The starting design is a 66-residue helical minibinder that sits across strands and loops of AF_0241, an S-adenosyl-L-methionine-binding protein from Archaeoglobus fulgidus. All structures and outcomes here are computed, not measured.

Target sequence: MILKPIGVVKSPFKTQNDAPRQGRFSDAVSEIAIFDEYADGLHKIENLRHIIVLYWMDKASRDKLRVVPPGETEERGVFTTRSPSRPNPIGLCVVEILEVERNRLKVRWLDALDGSPVIDIKKYSPEIDCVNQLEGQQP

Starting binder: GSLSASDFFTLLNERLEKGKPPEDFDAFLDEYVAESGLDSPTDIEILREVFGNYSPEDFAALLANQ

Computed backbone of the complex, before any changes:
Amino acid sequence: MILKPIGVVKSPFKTQNDAPRQGRFSDAVSEIAIFDEYADGLHKIENLRHIIVLYWMDKASRDKLRVVPPGETEERGVFTTRSPSRPNPIGLCVVEILEVERNRLKVRWLDALDGSPVIDIKKYSPEIDCVNQLEGQQP
Amino acid sequence: GSLSASDFFTLLNERLEKGKPPEDFDAFLDEYVAESGLDSPTDIEILREVFGNYSPEDFAALLANQ
């Protein structure tokens, strides 16, 4: 299986030390630039406020299946974490669209490093993507 | 035949993983454009805008942490 980048991130984050630990806590503006051959996939994207961005975190350890997450003291399986150190280092961010200009999206809350490949974009649907922890809430 | 901006990005990443970042990114991209038939001014501008001012340290930061 081969994944083709559909675009590239332009962001103020040059190194992991520059990136926020949680994108939601940064007001930094990044740009998602989509290559011409995929630009038609952006049709009507200006009608969305929030999108899910999948991107590749180019250089992380990819041979480990256990990590010690930040602020923890014991190892646990990478699939119980959001660690970039995993077999396929796919980043996932919900971002807010600030501006759309042709094949370029200005967004906030993206935590990807500058130059990161964009793999895919999906609509954010709160009814699907936000799981309510309290079942059977009273009307 | 004709190759894409996505194919260029793959080639760049292969060089970075081998520890051989381009010494002159603009020349590297120009050579790819001439050889590949990539003719999208938009895609060429995107790649040059993102990577055109990268130093060796900037490329190393893309690969950092391992």

The binder's Phe9, in helix 1, rests among the target's hydrophobic Pro5, Val8, Phe35 and Pro117. Helix 3 also covers Val8 and Phe35, while its Asp43 hydrogen-bonds to the backbone of target Asp36. Helix 4 reaches target Gly115 and Lys59. This design is the first running best, and every edit is to the binder.

## Mutant 1

What happens with Thr10 to Ala and Lys18 to Glu in helix 1, plus Ala27 to Lys in helix 2?

Predicted binding is about the same, so the edits are dropped. None of these positions holds a lasting target contact before or after, which may explain the indifference.

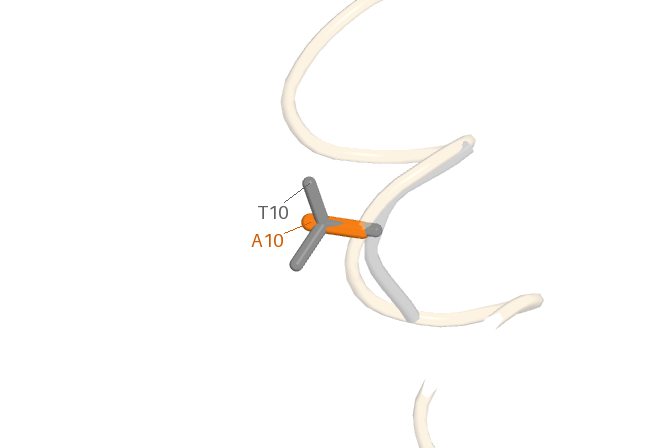
Thr10 to Ala, old side chain gray and new orange, with no target residue (blue in other close-ups) near enough to draw. Only one of the repeated predictions is pictured each time, with dashes for its possible hydrogen bonds; a bond that most other predictions lack is treated as absent in the text.

## Mutant 2

How does Ala5 to Pro in helix 1 fare with Ala61 to Leu, Leu62 to Glu and Leu63 to Glu in helix 4?

The set is predicted to be tolerated, but is not kept. Pro5 still touches target Phe35. Position 62 leaves target Gly115, while Leu61 meets target Asp58 and Lys59, and Glu63 hydrogen-bonds to target Ser61 near the like-charged Asp63. Gains and losses may cancel.

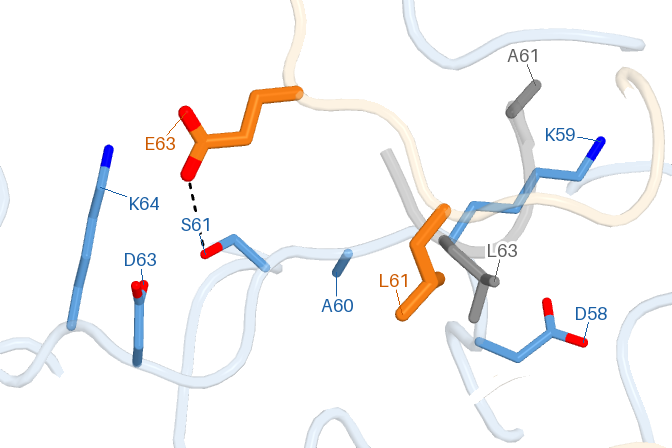
Leu63 to Glu and Ala61 to Leu near target Asp58, Lys59, Ser61 and Asp63, with the old binder overlaid on the new pose.

## Mutant 3

What follows from Phe9 to Gln in helix 1, Asp58 to Glu in helix 4, and the loop edits Ser40 to Lys and Asn65 to His?

Predicted binding is far weaker, and the running best stands. No reliable pose emerges. Polar glutamine plausibly suits Phe9's hydrophobic patch poorly, though Ser40, which hydrogen-bonded to target Asp36, is replaced too.

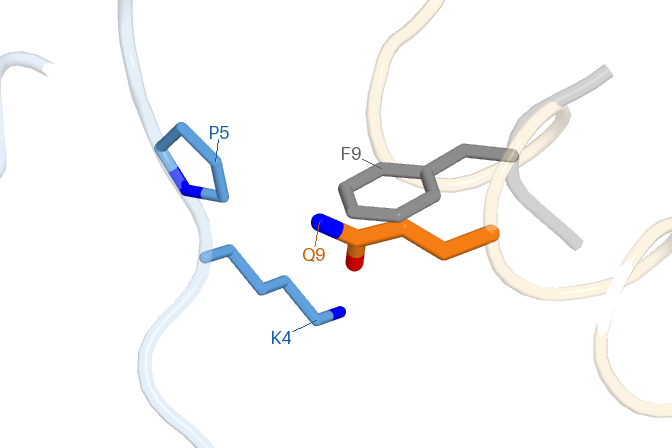
Phe9 to Gln near target Lys4 and Pro5, with the old binder overlaid on the new pose.

## Mutant 4

What do Phe51 to Tyr in helix 3 and Leu63 to Phe in helix 4 do?

Predicted binding is stronger, making this the running best. Tyr51 retains contact with target Val8 and Gly115 and adds a hydrogen bond to the Gly115 backbone. Position 63 moves from target Lys59 to Pro117, a natural partner for an aromatic ring. Either edit could be responsible.

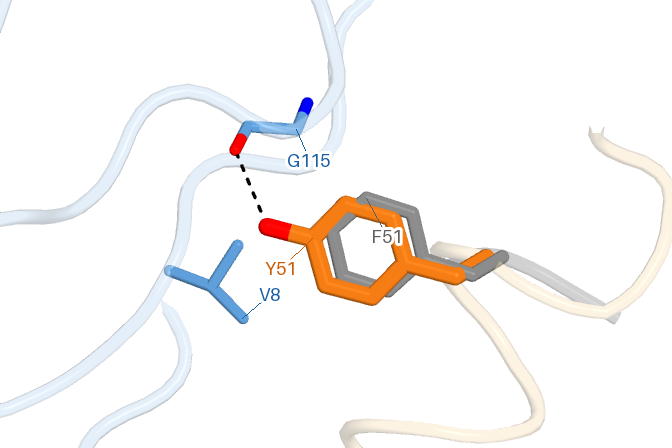
Phe51 to Tyr beside target Val8 and Gly115.

## Mutant 5

What comes of Asn13 to Met in helix 1 and Ala61 to Arg in helix 4?

Predicted binding hardly changes, and neither is kept. Position 13 goes from grazing target Asp58 to grazing Trp56. Arg61 reaches target Thr15, but binder Ser40 and Thr42 lose target Asp36, perhaps offsetting that gain.

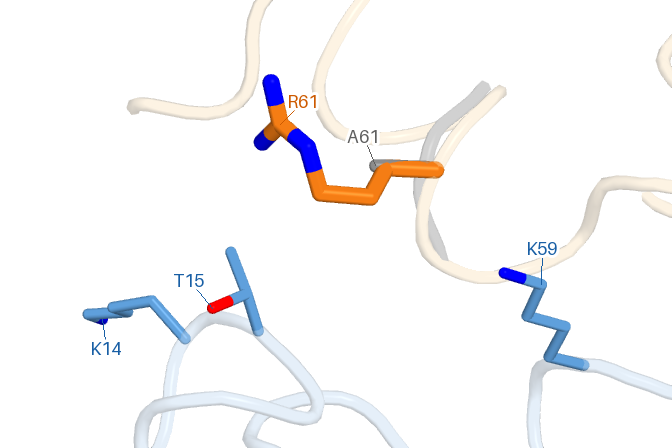
Ala61 to Arg near target Lys14, Thr15 and Lys59.

## Mutant 6

How do Ala27 to Glu (helix 2), Leu47 to Ile and Tyr51 to Phe (helix 3), and Phe63 to Leu (helix 4) fare?

They are predicted to be severely damaging and are discarded. The binder cannot be placed reliably. Two edits merely restore starting residues, so the new charge at 27, or isoleucine's different branching where Leu47 met target Phe35, may contribute.

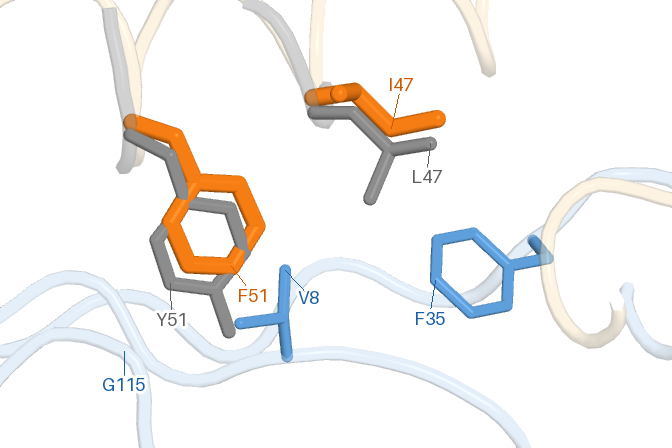
Tyr51 to Phe and Leu47 to Ile with target Val8, Phe35 and Gly115.

## Mutant 7

What about Asp7 to Glu and Phe9 to Ser in helix 1, with Tyr51 to Glu in helix 3?

Predicted binding is much weaker, so the running best stays. The pose becomes uncertain. Swapping the rings that covered target Pro5, Val8, Phe35 and Pro117 for polar groups probably matters more than lengthening the acid that paired with target Lys4.

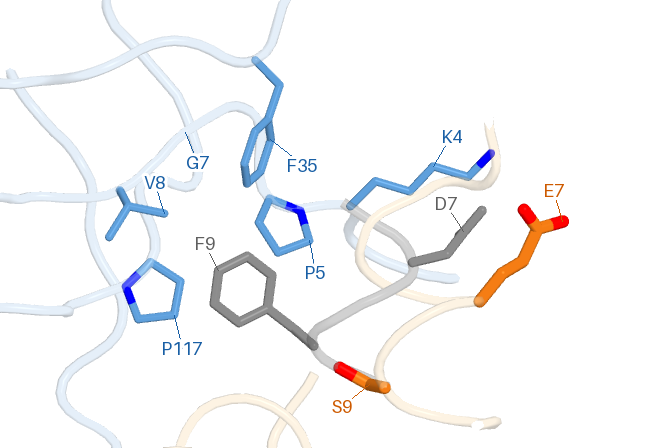
Phe9 to Ser and Asp7 to Glu near target Lys4, Pro5, Phe35 and Pro117.

## Mutant 8

What results from Phe9 to Met and Asn13 to Met in helix 1, plus Tyr54 to Phe in a loop?

The combination is predicted to be advantageous and becomes the running best. Met9 keeps target Pro5, Phe35 and Pro117 covered, and Met13 joins it on Pro117. Phe54 gives up hydrogen bonds to target Asp114 and Gly115 but leans against Asp114. Flexible methionines may fit this nonpolar surface well, though no edit is isolated.

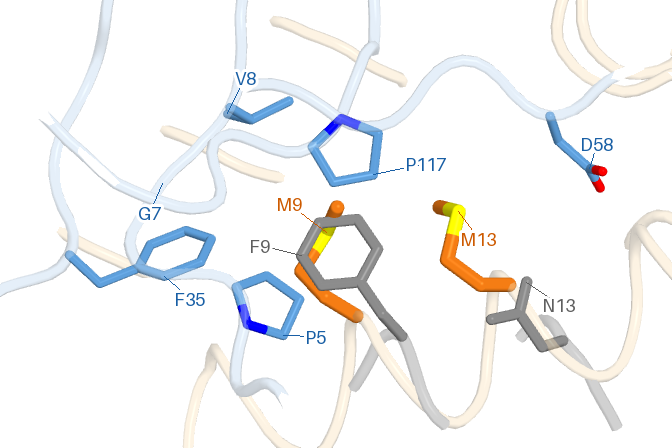
Phe9 to Met and Asn13 to Met near target Pro5, Phe35, Asp58 and Pro117.

## Mutant 9

What do Leu11 to Ala (helix 1), Asp24 to Asn and Asn53 to Asp (loops), and Ala61 to Arg (helix 4) bring?

Predicted binding is weaker, and the edits are dropped. The contacts do not explain it: the first three positions have no stable target partner, and Arg61 touches target Thr15 as alanine did.

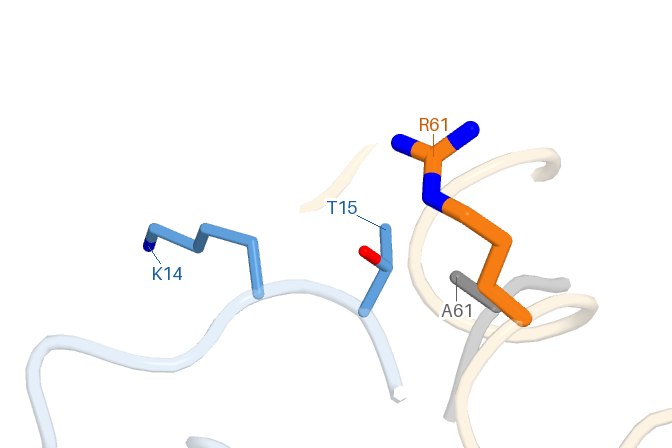
Ala61 to Arg beside target Lys14 and Thr15.

## Mutant 10

How does the design respond to Leu11 to Ala, Leu12 to Phe and Glu17 to Arg in helix 1?

The trio is predicted to be tolerated, leaving the running best unchanged. Positions 11 and 12 stay off the interface. Arg17 turns a like-charge encounter with target Asp58 into a salt bridge, but nearby target Arg62 may repel it.

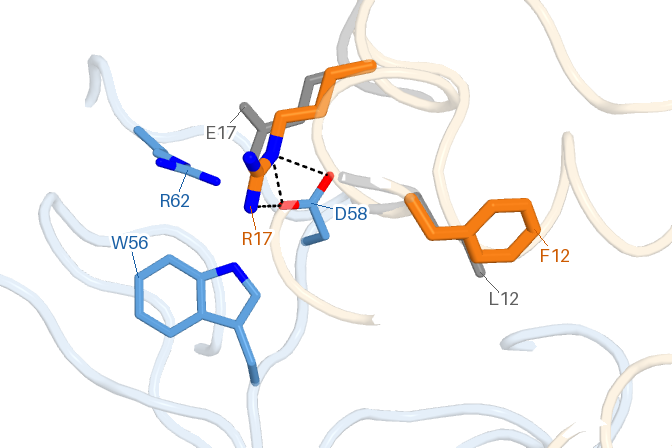
Glu17 to Arg and Leu12 to Phe with target Trp56, Asp58 and Arg62.

## Mutant 11

What happens with Thr10 to Ile, Leu16 to Val and Glu17 to Arg in helix 1, plus Ala61 to Arg in helix 4?

Predicted binding is stronger, and all four enter the running best. Thr10 only brushed target Pro5, whereas Ile10 settles against Lys4 and Pro5. Arg17 pairs with target Asp58, Arg61 stays on target Thr15, and Val16 has no steady partner. Binder Ser6 and Asp7 also gain polar links to target Tyr38 and Lys4. Neither arginine brought a gain in earlier combinations, so hydrophobic Ile10 is a plausible but unproven contributor.

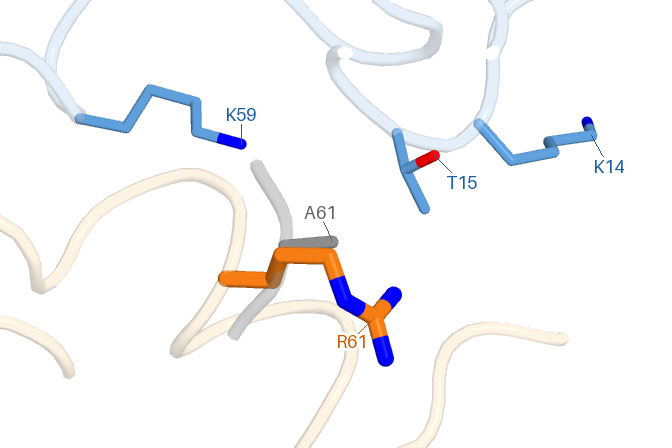
Ala61 to Arg with target Lys14, Thr15 and Lys59.

## Mutant 12

What follows from Phe54 to Tyr in a loop and Arg61 to Ala in helix 4?

Predicted binding stays level, and neither is adopted. Tyr54 recovers hydrogen bonds to target Asp114, while Ala61 leaves target Thr15 and binder Arg17 loses its salt bridge. Either ring seems acceptable at 54.

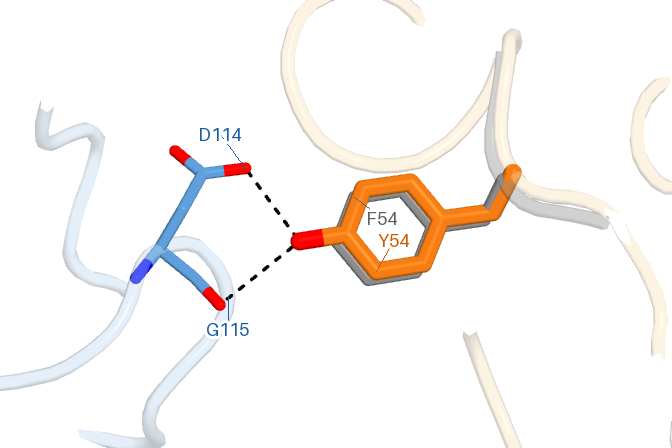
Phe54 to Tyr beside target Asp114 and Gly115.

## Mutant 13

How do Met13 to Arg in helix 1 and Tyr51 to Phe in helix 3 fare?

The pair is predicted to be tolerated, without displacing the running best. Position 13 trades contact with target Trp56 and Pro117 for a salt bridge to target Asp58, near Arg62. Phe51 still touches target Val8 and Gly115 but loses the hydrogen bond. The new bridge may compensate.

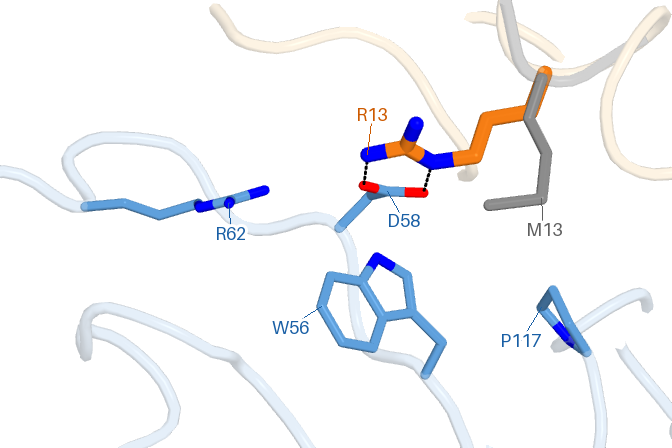
Met13 to Arg among target Trp56, Asp58, Arg62 and Pro117.

## Mutant 14

What do Ile10 to Val in helix 1 and Asp43 to Phe in helix 3 do?

Predicted binding is far weaker, and both are discarded. Position 10 shifts from target Lys4 and Pro5 to Ile2. Phe43 still meets target Phe35 but loses Asp36, including the backbone hydrogen bond. That bond may be an anchor, though the two edits cannot be separated.

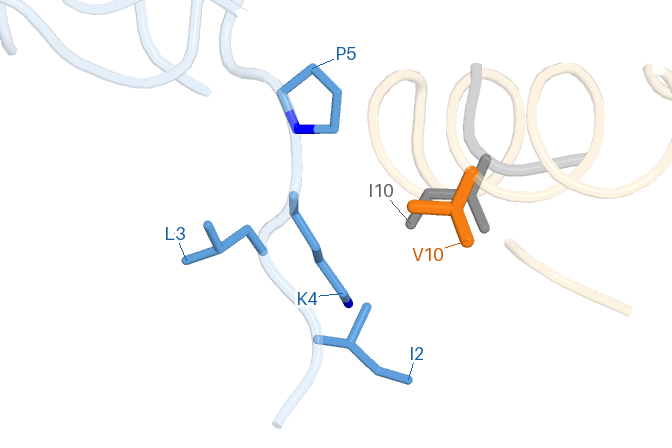
Ile10 to Val near target Ile2, Lys4 and Pro5.

## Mutant 15

What comes of Ser4 to Tyr in the opening loop and Arg61 to Leu in helix 4?

Predicted binding is essentially unchanged, as is the running best. Tyr4 lies against target Glu37 instead of hydrogen-bonding to it, and Leu61 only skims target Thr15 and Lys59. Neither original contact appears essential.

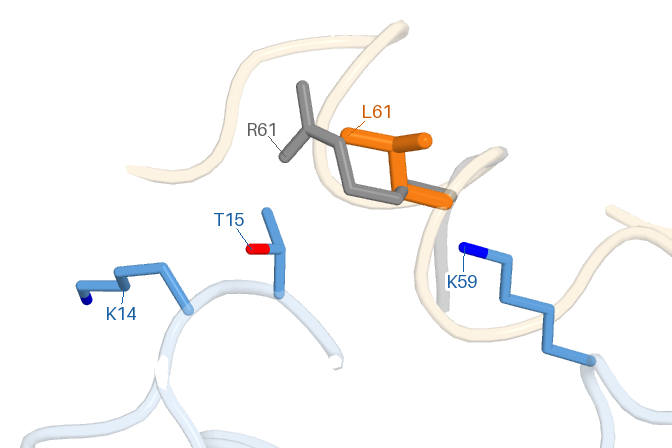
Arg61 to Leu near target Lys14, Thr15 and Lys59.

## Mutant 16

What about Met9 to Phe and Ile10 to Thr in helix 1, with Tyr51 to Phe in helix 3?

These reversions are predicted to be slightly damaging and are not kept. Phe9 adds contact with target Val8, but Thr10 leaves target Lys4 and scarcely reaches Pro5, and Phe51 loses the hydrogen bond to target Gly115. The losses seem narrowly to prevail.

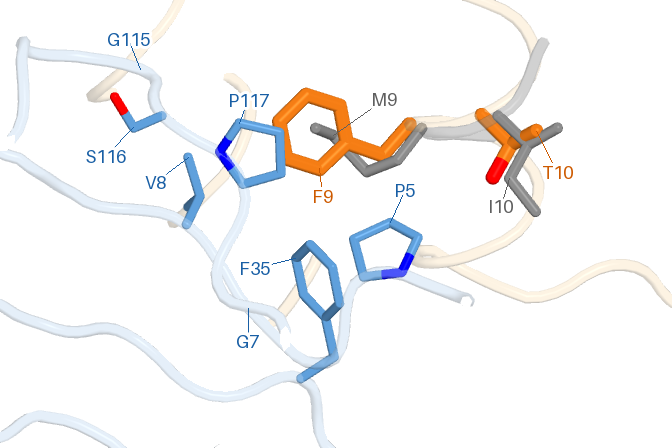
Met9 to Phe and Ile10 to Thr with target Pro5, Val8, Phe35 and Pro117.

## Mutant 17

What results from Asp7 to Trp in helix 1 and Thr42 to Gln in helix 3?

Predicted binding is similar, so the running best stays. Trp7 forfeits the salt bridge to target Lys4, and position 42 moves from target Asp36 to Asn103. New contacts elsewhere, including a bridge from binder Asp58 to target Lys14, may make up the difference.

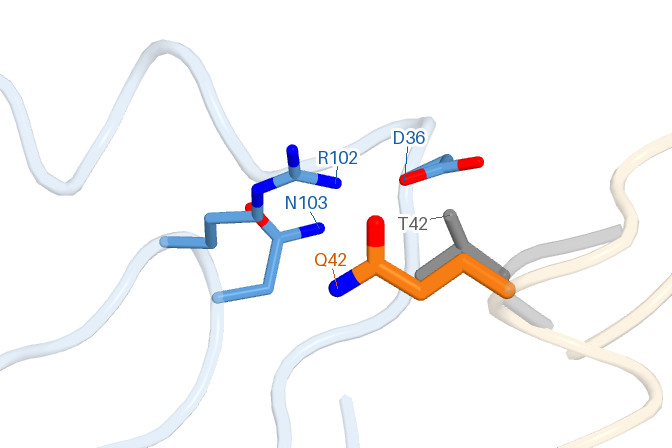
Thr42 to Gln near target Asp36, Arg102 and Asn103.

## Mutant 18

How do Ser6 to Trp and Arg17 to Lys (helix 1), Arg61 to Thr (helix 4), and Gln66 to Asn (the tail) fare?

Predicted binding is slightly weaker, and the edits are dropped. Trp6 spreads over target Lys4, Pro5 and Tyr38 but loses the hydrogen bond to Pro5's backbone. Lys17 and Thr61 retain target Asp58 and Thr15, and Thr61 and Asn66 reach target Lys59. Binder Asp7 and Ile10 both lose Lys4, suggesting that tryptophan crowds them out.

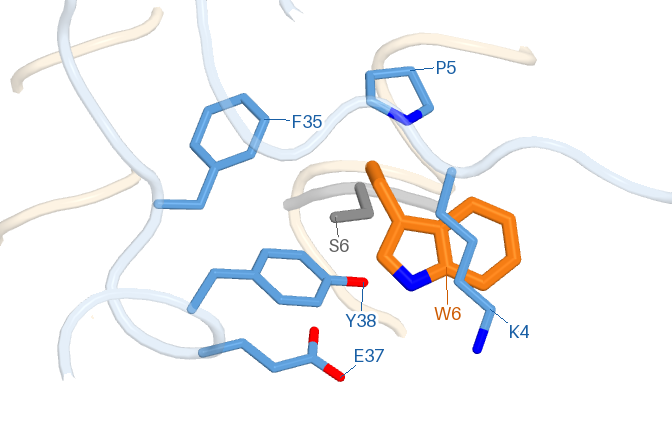
Ser6 to Trp among target Lys4, Pro5, Phe35 and Tyr38.

## The resulting design

Mutant 11 is the overall best. Its predicted binding is far stronger than the starting design's, with a moderately confident modelled interface. It carries Phe9 to Met, Thr10 to Ile, Asn13 to Met, Leu16 to Val, Glu17 to Arg, Phe51 to Tyr, Tyr54 to Phe, Ala61 to Arg and Leu63 to Phe.

Final binder: GSLSASDFMILLMERVRKGKPPEDFDAFLDEYVAESGLDSPTDIEILREVYGNFSPEDFARLFANQ

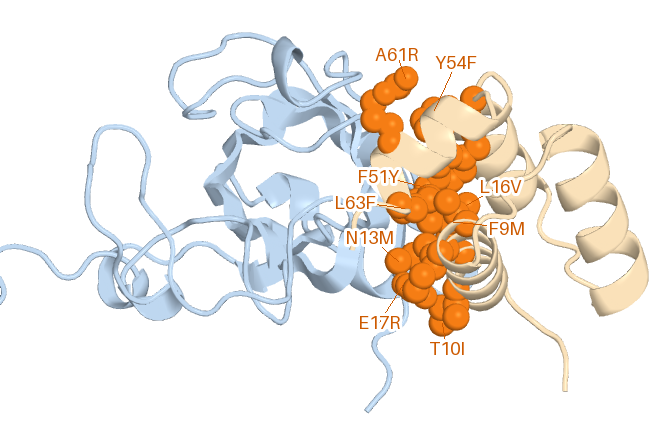
The whole final complex, target pale blue and binder pale orange, with side chains that differ from the start as orange spheres.

## What this target wants

The predictions favor hydrophobic cover over target Pro5, Val8, Phe35 and Pro117, supplied by binder Met9, Ile10, Met13, Ile46, Leu47, Val50 and Phe63. They also favor an aromatic ring at 51 and side chains that hydrogen-bond to the target's backbone: binder Ser6 to Pro5, Asp43 to Asp36 and, less critically, Tyr51 to Gly115.

The binder's edges look more permissive. Position 54 accepts Phe or Tyr, 61 takes varied side chains, and a positive residue at 13 or 17 can pair with target Asp58, though with no clear benefit of its own.

The predictions disfavor designs with a polar residue at binder position 9, an acid at 51, a bulky ring at 43 or, mildly, tryptophan at 6. Leu47 to Ile also warrants caution. Because every mutant combines edits, each of these preferences remains an inference.